# Tuning a nanobody against an anti-sigma factor antagonist

The target is an anti-sigma factor antagonist from Negativicutes.

Target sequence: MHYGDKKEKNGSALTLTLIGKLSVLEAKELSKVVDEELSDVNDLTLDLKELTYVSSAGLRVLLTAQNIMDDAGGTMKLLNVSPFIMDVLKLTGFNKFMNIEN

Starting nanobody (numbered sequentially, not by an antibody scheme): EVQLLESGGGEVQPGGSLRLSCAASGFTFSDYIMSWYRQAPGKQREWVSVIFDDGSTRYAESVKGRFTISRDNAKNTLYLQMSSLRAEDTAVYYCAKIDLSRTGPDGKALVYWGQGTLVTVKP

All structures and binding outcomes described here are a model's predictions, not measurements.

## CDR2 and CDR3 side chains

The first variant is R58Q+S101D+R102E, with one mutation in CDR2 and two in CDR3. The starting nanobody cannot be placed reliably on the target, so the old residues have no contacts to describe. Predicted affinity rises, and this becomes the incumbent, the best design so far and the base for the next variant. Q58 rests against target L63 and F97, D101 hydrogen-bonds to target Y53, and E102 finds no lasting partner. Shedding positive charge may help, but the three effects can't be separated.

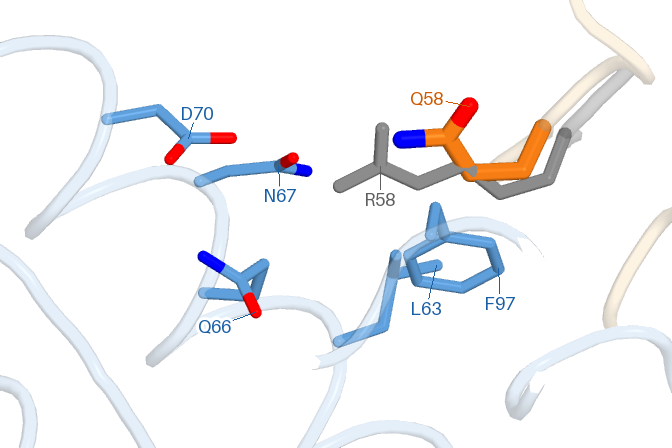
R58Q near target L63, Q66, N67, D70 and F97, with the old side chain in gray, the new one in orange and target residues in blue. In every panel, a dashed line is a polar contact in that particular model; the text goes by what most predictions agree on, which may be fewer bonds.

Next is T57Y, at a CDR2 residue that only grazes target L63. The calculation favors it, and it is kept. The tyrosine makes the same marginal contact, so the contacts don't explain the gain.

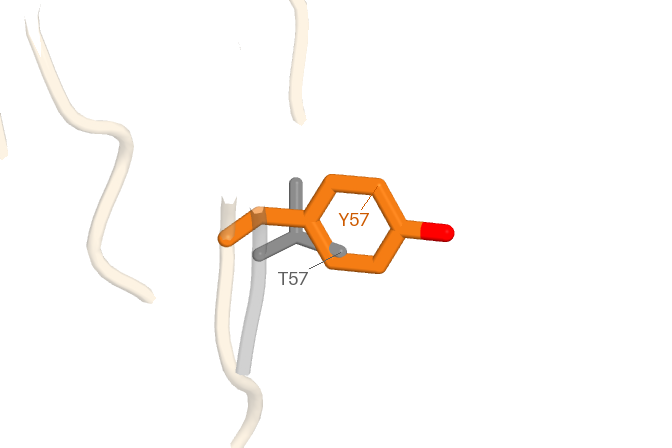
T57Y, with no target residue near enough to draw.

Y32T+I98Y changes a CDR1 tyrosine with no stable contact and a CDR3 isoleucine lying against target T92. The result is expected to be a stronger binder, and both mutations carry forward. T32 stays unengaged, while Y98 covers target L91 and T92 and hydrogen-bonds to the L91 backbone. Binder Q58 also gains a hydrogen bond to target N67. Tyrosine's broad ring and hydroxyl make Y98 the plausible contributor, though it isn't tested alone.

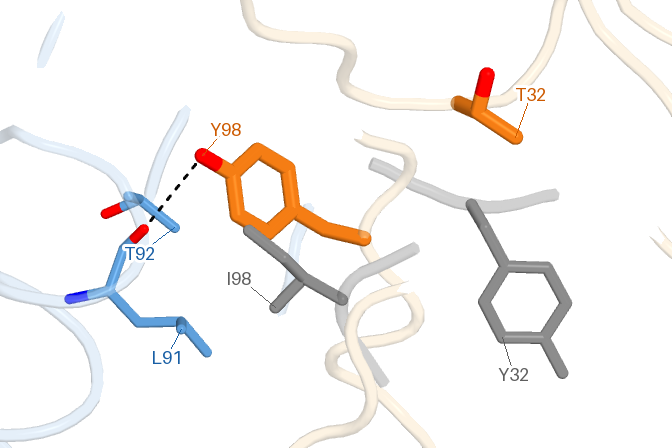
I98Y and Y32T, shown with target L91 and T92.

## CDR2 along the target helix from R60 to D70

In F52D+S56W+D101L, the outgoing F52 sits against target L59, R60, L63 and F94. Binder S56 brushes target R60 and L63, and D101 hydrogen-bonds to target Y53 and the backbone of target S56. Computed binding goes down sharply, so the incumbent stays. The nanobody shifts, with W56 against target L63 and N67, D52 hardly reaching L63, and L101 disengaged. A charge beside a greasy patch, added bulk and lost hydrogen bonds could each contribute.

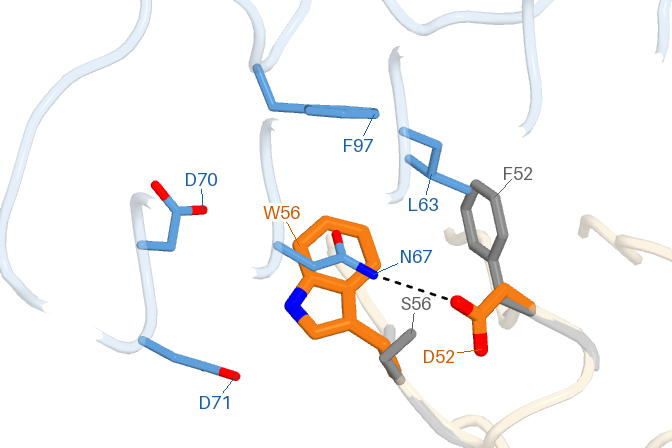
F52D and S56W near target L63, N67, D70, D71 and F97, with the old binder overlaid on the new pose.

F52N alone replaces that same ring beside target L59, R60, L63 and F94. Predicted affinity rises, and N52 joins the incumbent. In a shifted pose, it keeps contact with target R60 and L63 and hydrogen-bonds to target T64 and the R60 backbone. Binder D31 and I33 now engage R60 too, although Y98 loses its bond to the target L91 backbone. A compact, neutral amide seems to suit this helix by supplying hydrogen bonds that phenylalanine cannot.

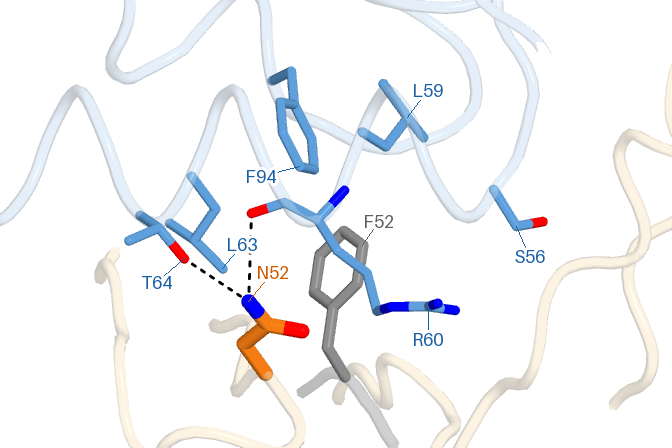
F52N among target S56, L59, R60, L63, T64 and F94.

N52V+Q58F+D101F puts hydrophobic residues at three polar positions. N52 has the bonds just described, Q58 touches target L63 and F97 while bonding to N67 and D70, and D101 now only skims target Y53. The calculation strongly disfavors the variant and finds no reliable pose for it. Valine's side chain cannot reproduce the N52 hydrogen bonds, which is one possible cause.

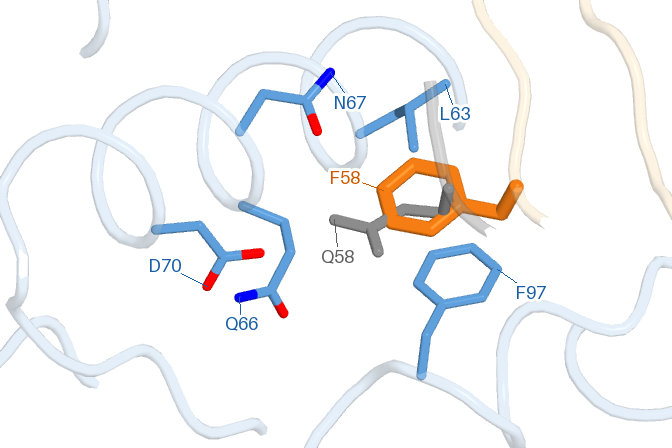
Q58F, shown with target L63, Q66, N67, D70 and F97.

D53S+Q58R+Y98I alters the same Q58, along with D53, which forms a salt bridge to target R60, and Y98, which lies on target T92 and bonds to its backbone. Predicted affinity falls a long way. R58 looks well accommodated, with a salt bridge to target D70 and hydrogen bonds to N67 and the Q66 backbone. However, S53 scarcely reaches target R60, I98 touches T92 without the hydrogen bond, and binder Y57 loses its backbone bond to target N67. A new salt bridge evidently doesn't guarantee a better interface overall.

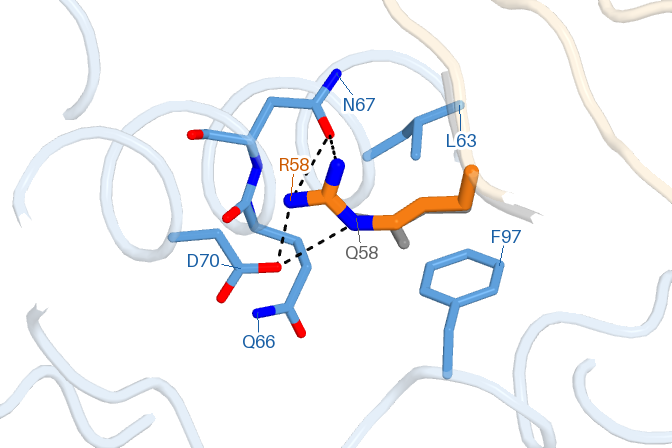
Q58R beside target L63, Q66, N67, D70 and F97.

## CDR3 near target Y53, F84 and L91

G107V+L110V changes a glycine that grazes target F84 and a leucine with no persistent contact. Computed binding is about the same, and the incumbent is retained. V107 still only grazes F84 and V110 has no partner, which fits the flat result.

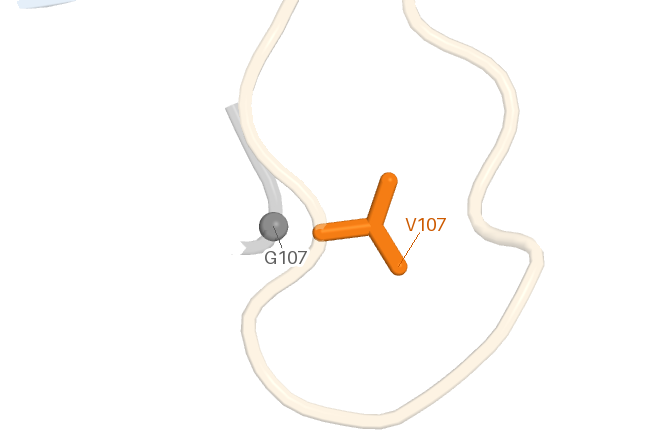
G107V, with no target residue within drawing range.

G107V is then made alone, again replacing the glycine at the edge of target F84. Predicted affinity holds level, so the mutation is set aside. This time the valine settles against target Y53, but that contact apparently adds little.

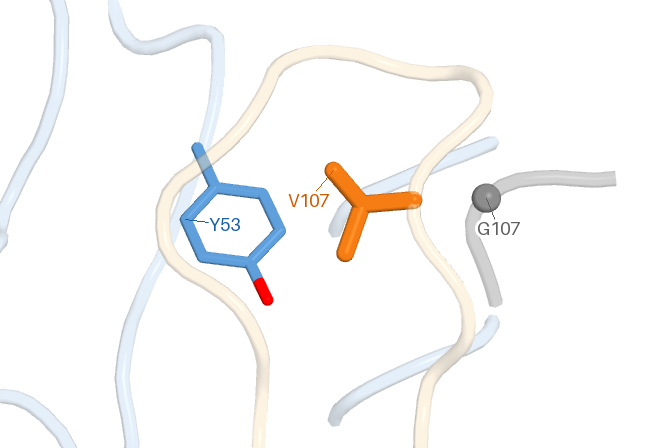
G107V next to target Y53.

A109N replaces an alanine in faint contact with target L91. The calculation has no real preference, and A109 stays. The asparagine skims target F84, V88 and L91, while binder L100 loses contact with V88. These nonpolar side chains offer an amide no hydrogen-bond partner, which may be why nothing is gained.

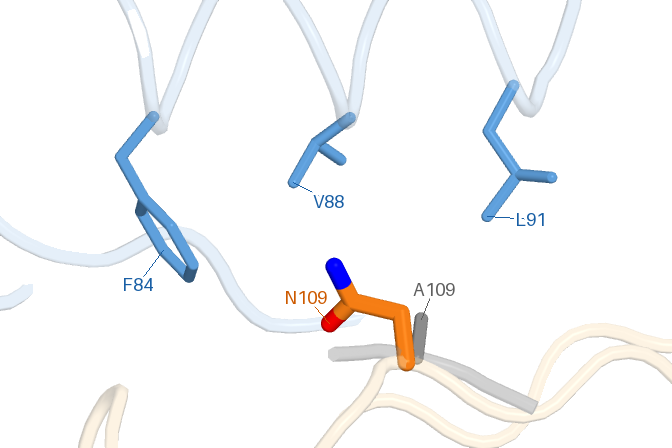
A109N near target F84, V88 and L91.

## Around target R60 and T64

T32Y+N52F+D101S restores three starting residues. T32 has no stable contact and D101 only brushes target Y53, whereas N52 bonds to target T64 and the R60 backbone. This variant is expected to be a much weaker binder. Y32 and S101 are unengaged, and F52 returns to target L59, R60, L63 and F94. Binder D54 gains a salt bridge to target R60, but D31 and I33 let go of that arginine. The result agrees with the earlier preference for N52, though the other reversions may add to the loss.

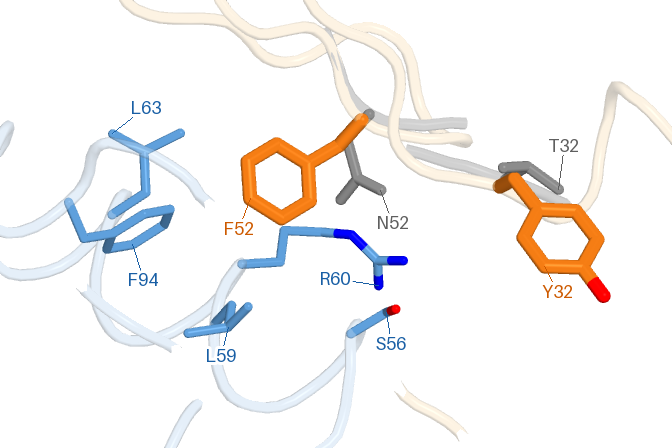
N52F and T32Y with target S56, L59, R60, L63 and F94, the old binder superimposed on the new pose.

D53T+S56E+D101I involves the D53 salt bridge to target R60, binder S56's contact with target L63 and N67, and D101's light touch on target Y53. Computed binding goes down. T53 leans on R60, and I101 remains marginal. E56 hydrogen-bonds to target T64 while binder D54 loses its own bond there, so the glutamate may be displacing a useful interaction.

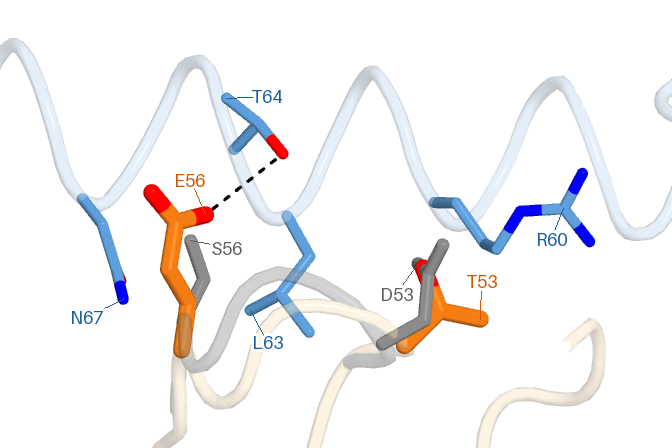
S56E and D53T beside target R60, L63, T64 and N67.

D53T+G107V+L110V recombines earlier mutations. Beforehand, D53 pairs with target R60, G107 grazes target F84 and L110 has no regular partner. Computed binding goes up, and all three enter the incumbent. T53 rests on target R60, V107 meets target Y53, and V110 just reaches target L91. Binder I33 also trades target F94 for L59. Since the valine pair was neutral, D53T appears to make the difference in this background, perhaps by fitting against the arginine. Whether it needs the valines is untested.

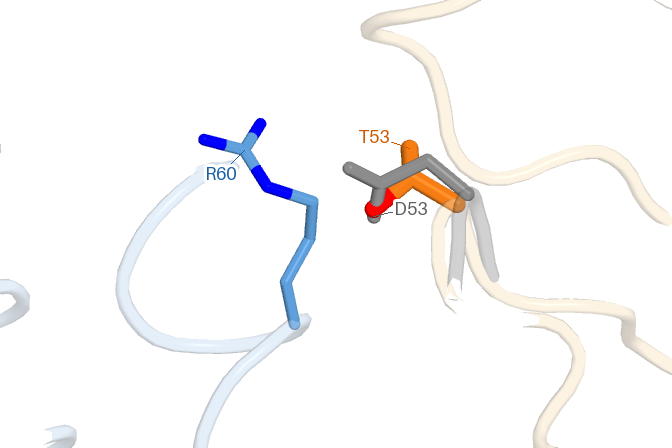
D53T against target R60.

## Contacts with target L59, V88 and Y53

In S56K+Q58I+L100H, binder S56 starts against target N67, and Q58 bonds to target N67 and D70 while touching F97. L100 nestles among target S55, L59 and V88. Predicted affinity drops steeply. K56 gains a salt bridge to target D71 and I58 contacts target L63, Q66 and F97, but H100 moves over to target Y53 and S56. The bond from binder D54 to target T64 also disappears. Losing that bond or leucine's hydrophobic fit could explain the drop, but neither is isolated.

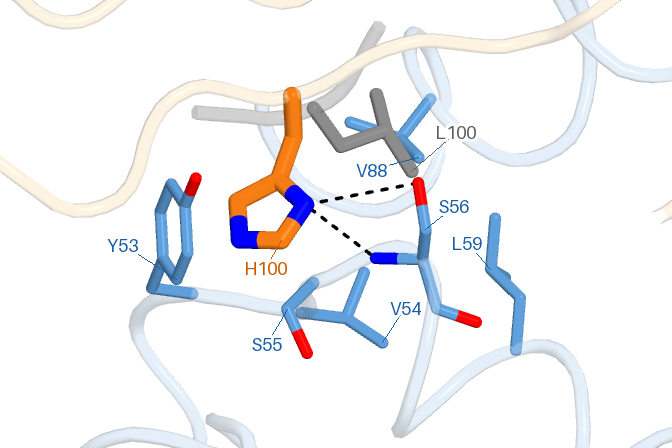
L100H among target Y53, V54, S55, S56, L59 and V88.

I33E+Y98Q replaces the CDR1 isoleucine lying on target L59 and R60 and the tyrosine bonded to the target T92 backbone. The variant is heavily disfavored, and no dependable pose emerges. Glutamate might seem a natural partner for R60, but the pair of mutations removes nonpolar surface that probably helps seat the nanobody.

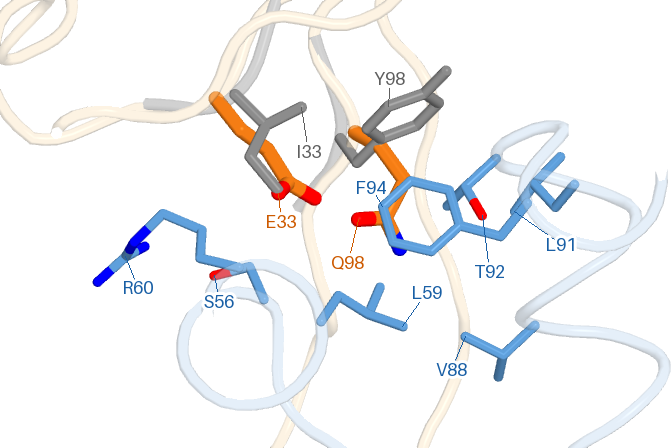
I33E and Y98Q with target S56, L59, R60, V88, L91, T92 and F94.

V107N swaps out the valine resting on target Y53. Computed binding hardly moves, and V107 is retained. The asparagine leaves Y53 and only brushes target F84. With glycine, valine and asparagine faring alike, this position seems to carry little weight.

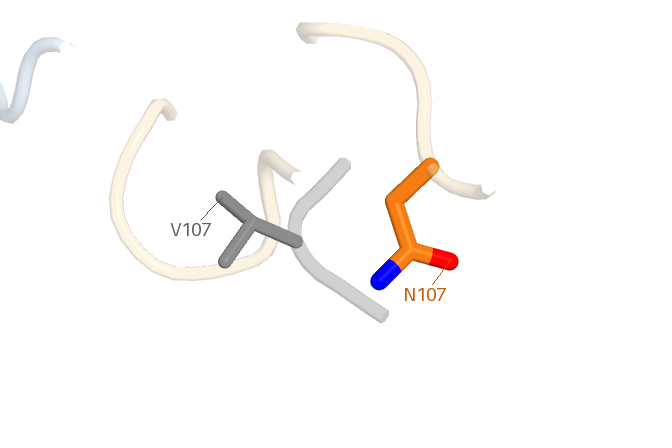
V107N, with the old binder overlaid on the new pose and no target residue close enough to show.

## CDR2 facing target T64 and N67

Q58F, now alone, replaces the glutamine that bonds to target N67 and D70 and touches F97. Predicted affinity is essentially unchanged, so Q58 stays. The ring spreads over target L63, Q66, N67 and F97, and binder Y37 and E102 gain hydrogen bonds elsewhere, plausibly offsetting the lost polar contacts. This suggests that the earlier N52V+Q58F+D101F result owed more to its other mutations, although the background has since changed.

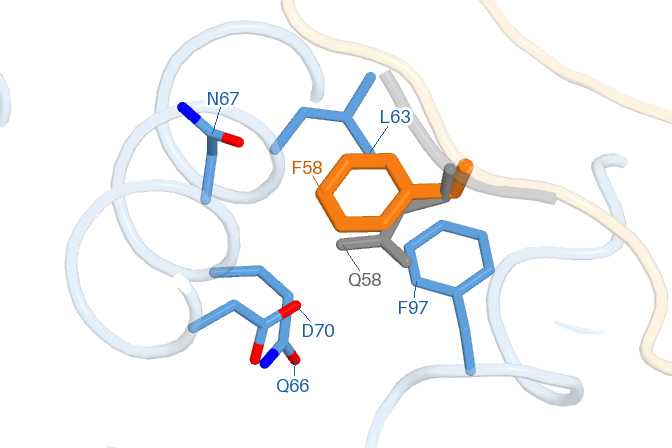
Q58F alongside target L63, Q66, N67, D70 and F97.

D54Y changes the aspartate that hydrogen-bonds to target T64. The outcome is a far weaker predicted binder. Tyrosine makes only glancing contact with T64, and a new contact between binder S56 and target L63 doesn't compensate. As a single mutation, this is good evidence that the site prefers a short hydrogen-bond acceptor, though lost charge and added bulk can't be told apart from the lost bond.

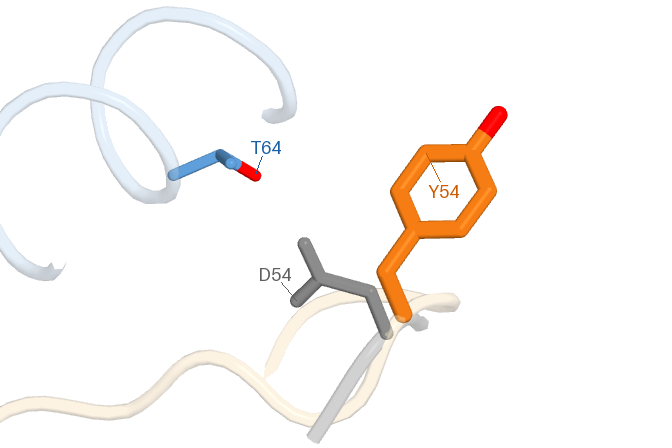
D54Y beside target T64.

S56K+Y57F alters two binder residues at target N67, which S56 touches and Y57 bonds to through its backbone. The calculation disfavors the pair, leaving the incumbent in place. F57 preserves the backbone bond, and K56 lies across target T64 and N67. Binder D54 again loses its bond to T64, and I33 slips from target L59 and R60 to F94. As with glutamate, a long side chain at binder position 56 may be crowding D54.

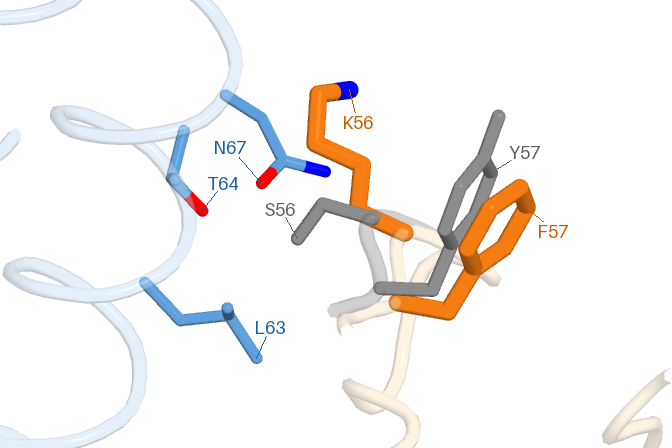
S56K and Y57F near target L63, T64 and N67.

## The whole interface

The best design overall is the incumbent established by D53T+G107V+L110V. Relative to the start, it carries Y32T+F52N+D53T+T57Y+R58Q+I98Y+S101D+R102E+G107V+L110V. It is expected to be a far stronger binder, and its interface is modelled with confidence.

Final sequence: EVQLLESGGGEVQPGGSLRLSCAASGFTFSDTIMSWYRQAPGKQREWVSVINTDGSYQYAESVKGRFTISRDNAKNTLYLQMSSLRAEDTAVYYCAKYDLDETGPDVKAVVYWGQGTLVTVKP

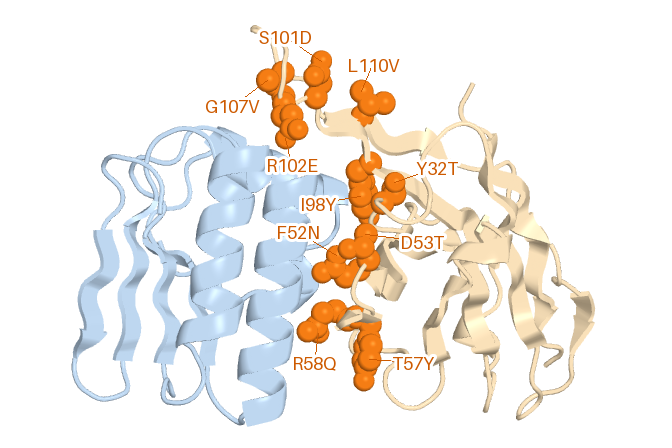
The final complex, with the target in pale blue, the binder in pale orange and side chains that differ from the start as orange spheres.

The predictions favor short, polar CDR2 side chains against the target helix bearing R60 and T64. Binder N52 and D54, both bonded to target T64, have the clearest support from single mutations. Threonine serves at binder position 53 without a salt bridge, and position 58 accepts either glutamine's hydrogen bonds or phenylalanine's broad contact.

Around that polar center, the favored design supplies hydrophobic and aromatic residues: I33 on target L59 and R60, L100 on target L59 and V88, and Y98 on target T92. Their support comes only from combined mutations. Binder W47 and V50 on target F97, and Y37 and V111 at target L91, also form part of the interface but are never varied. Binder positions 107, 109 and 110 tolerate the substitutions tried.

The calculations argue against hydrophobic replacements for binder N52, a bulky ring at 54, and polar replacements for I33 or L100. Binder position 56 is probably best left small, since every variant that enlarges it is disfavored, albeit always alongside other mutations. New salt bridges do not rescue predicted affinity in the variants that disturb the existing hydrogen bonds.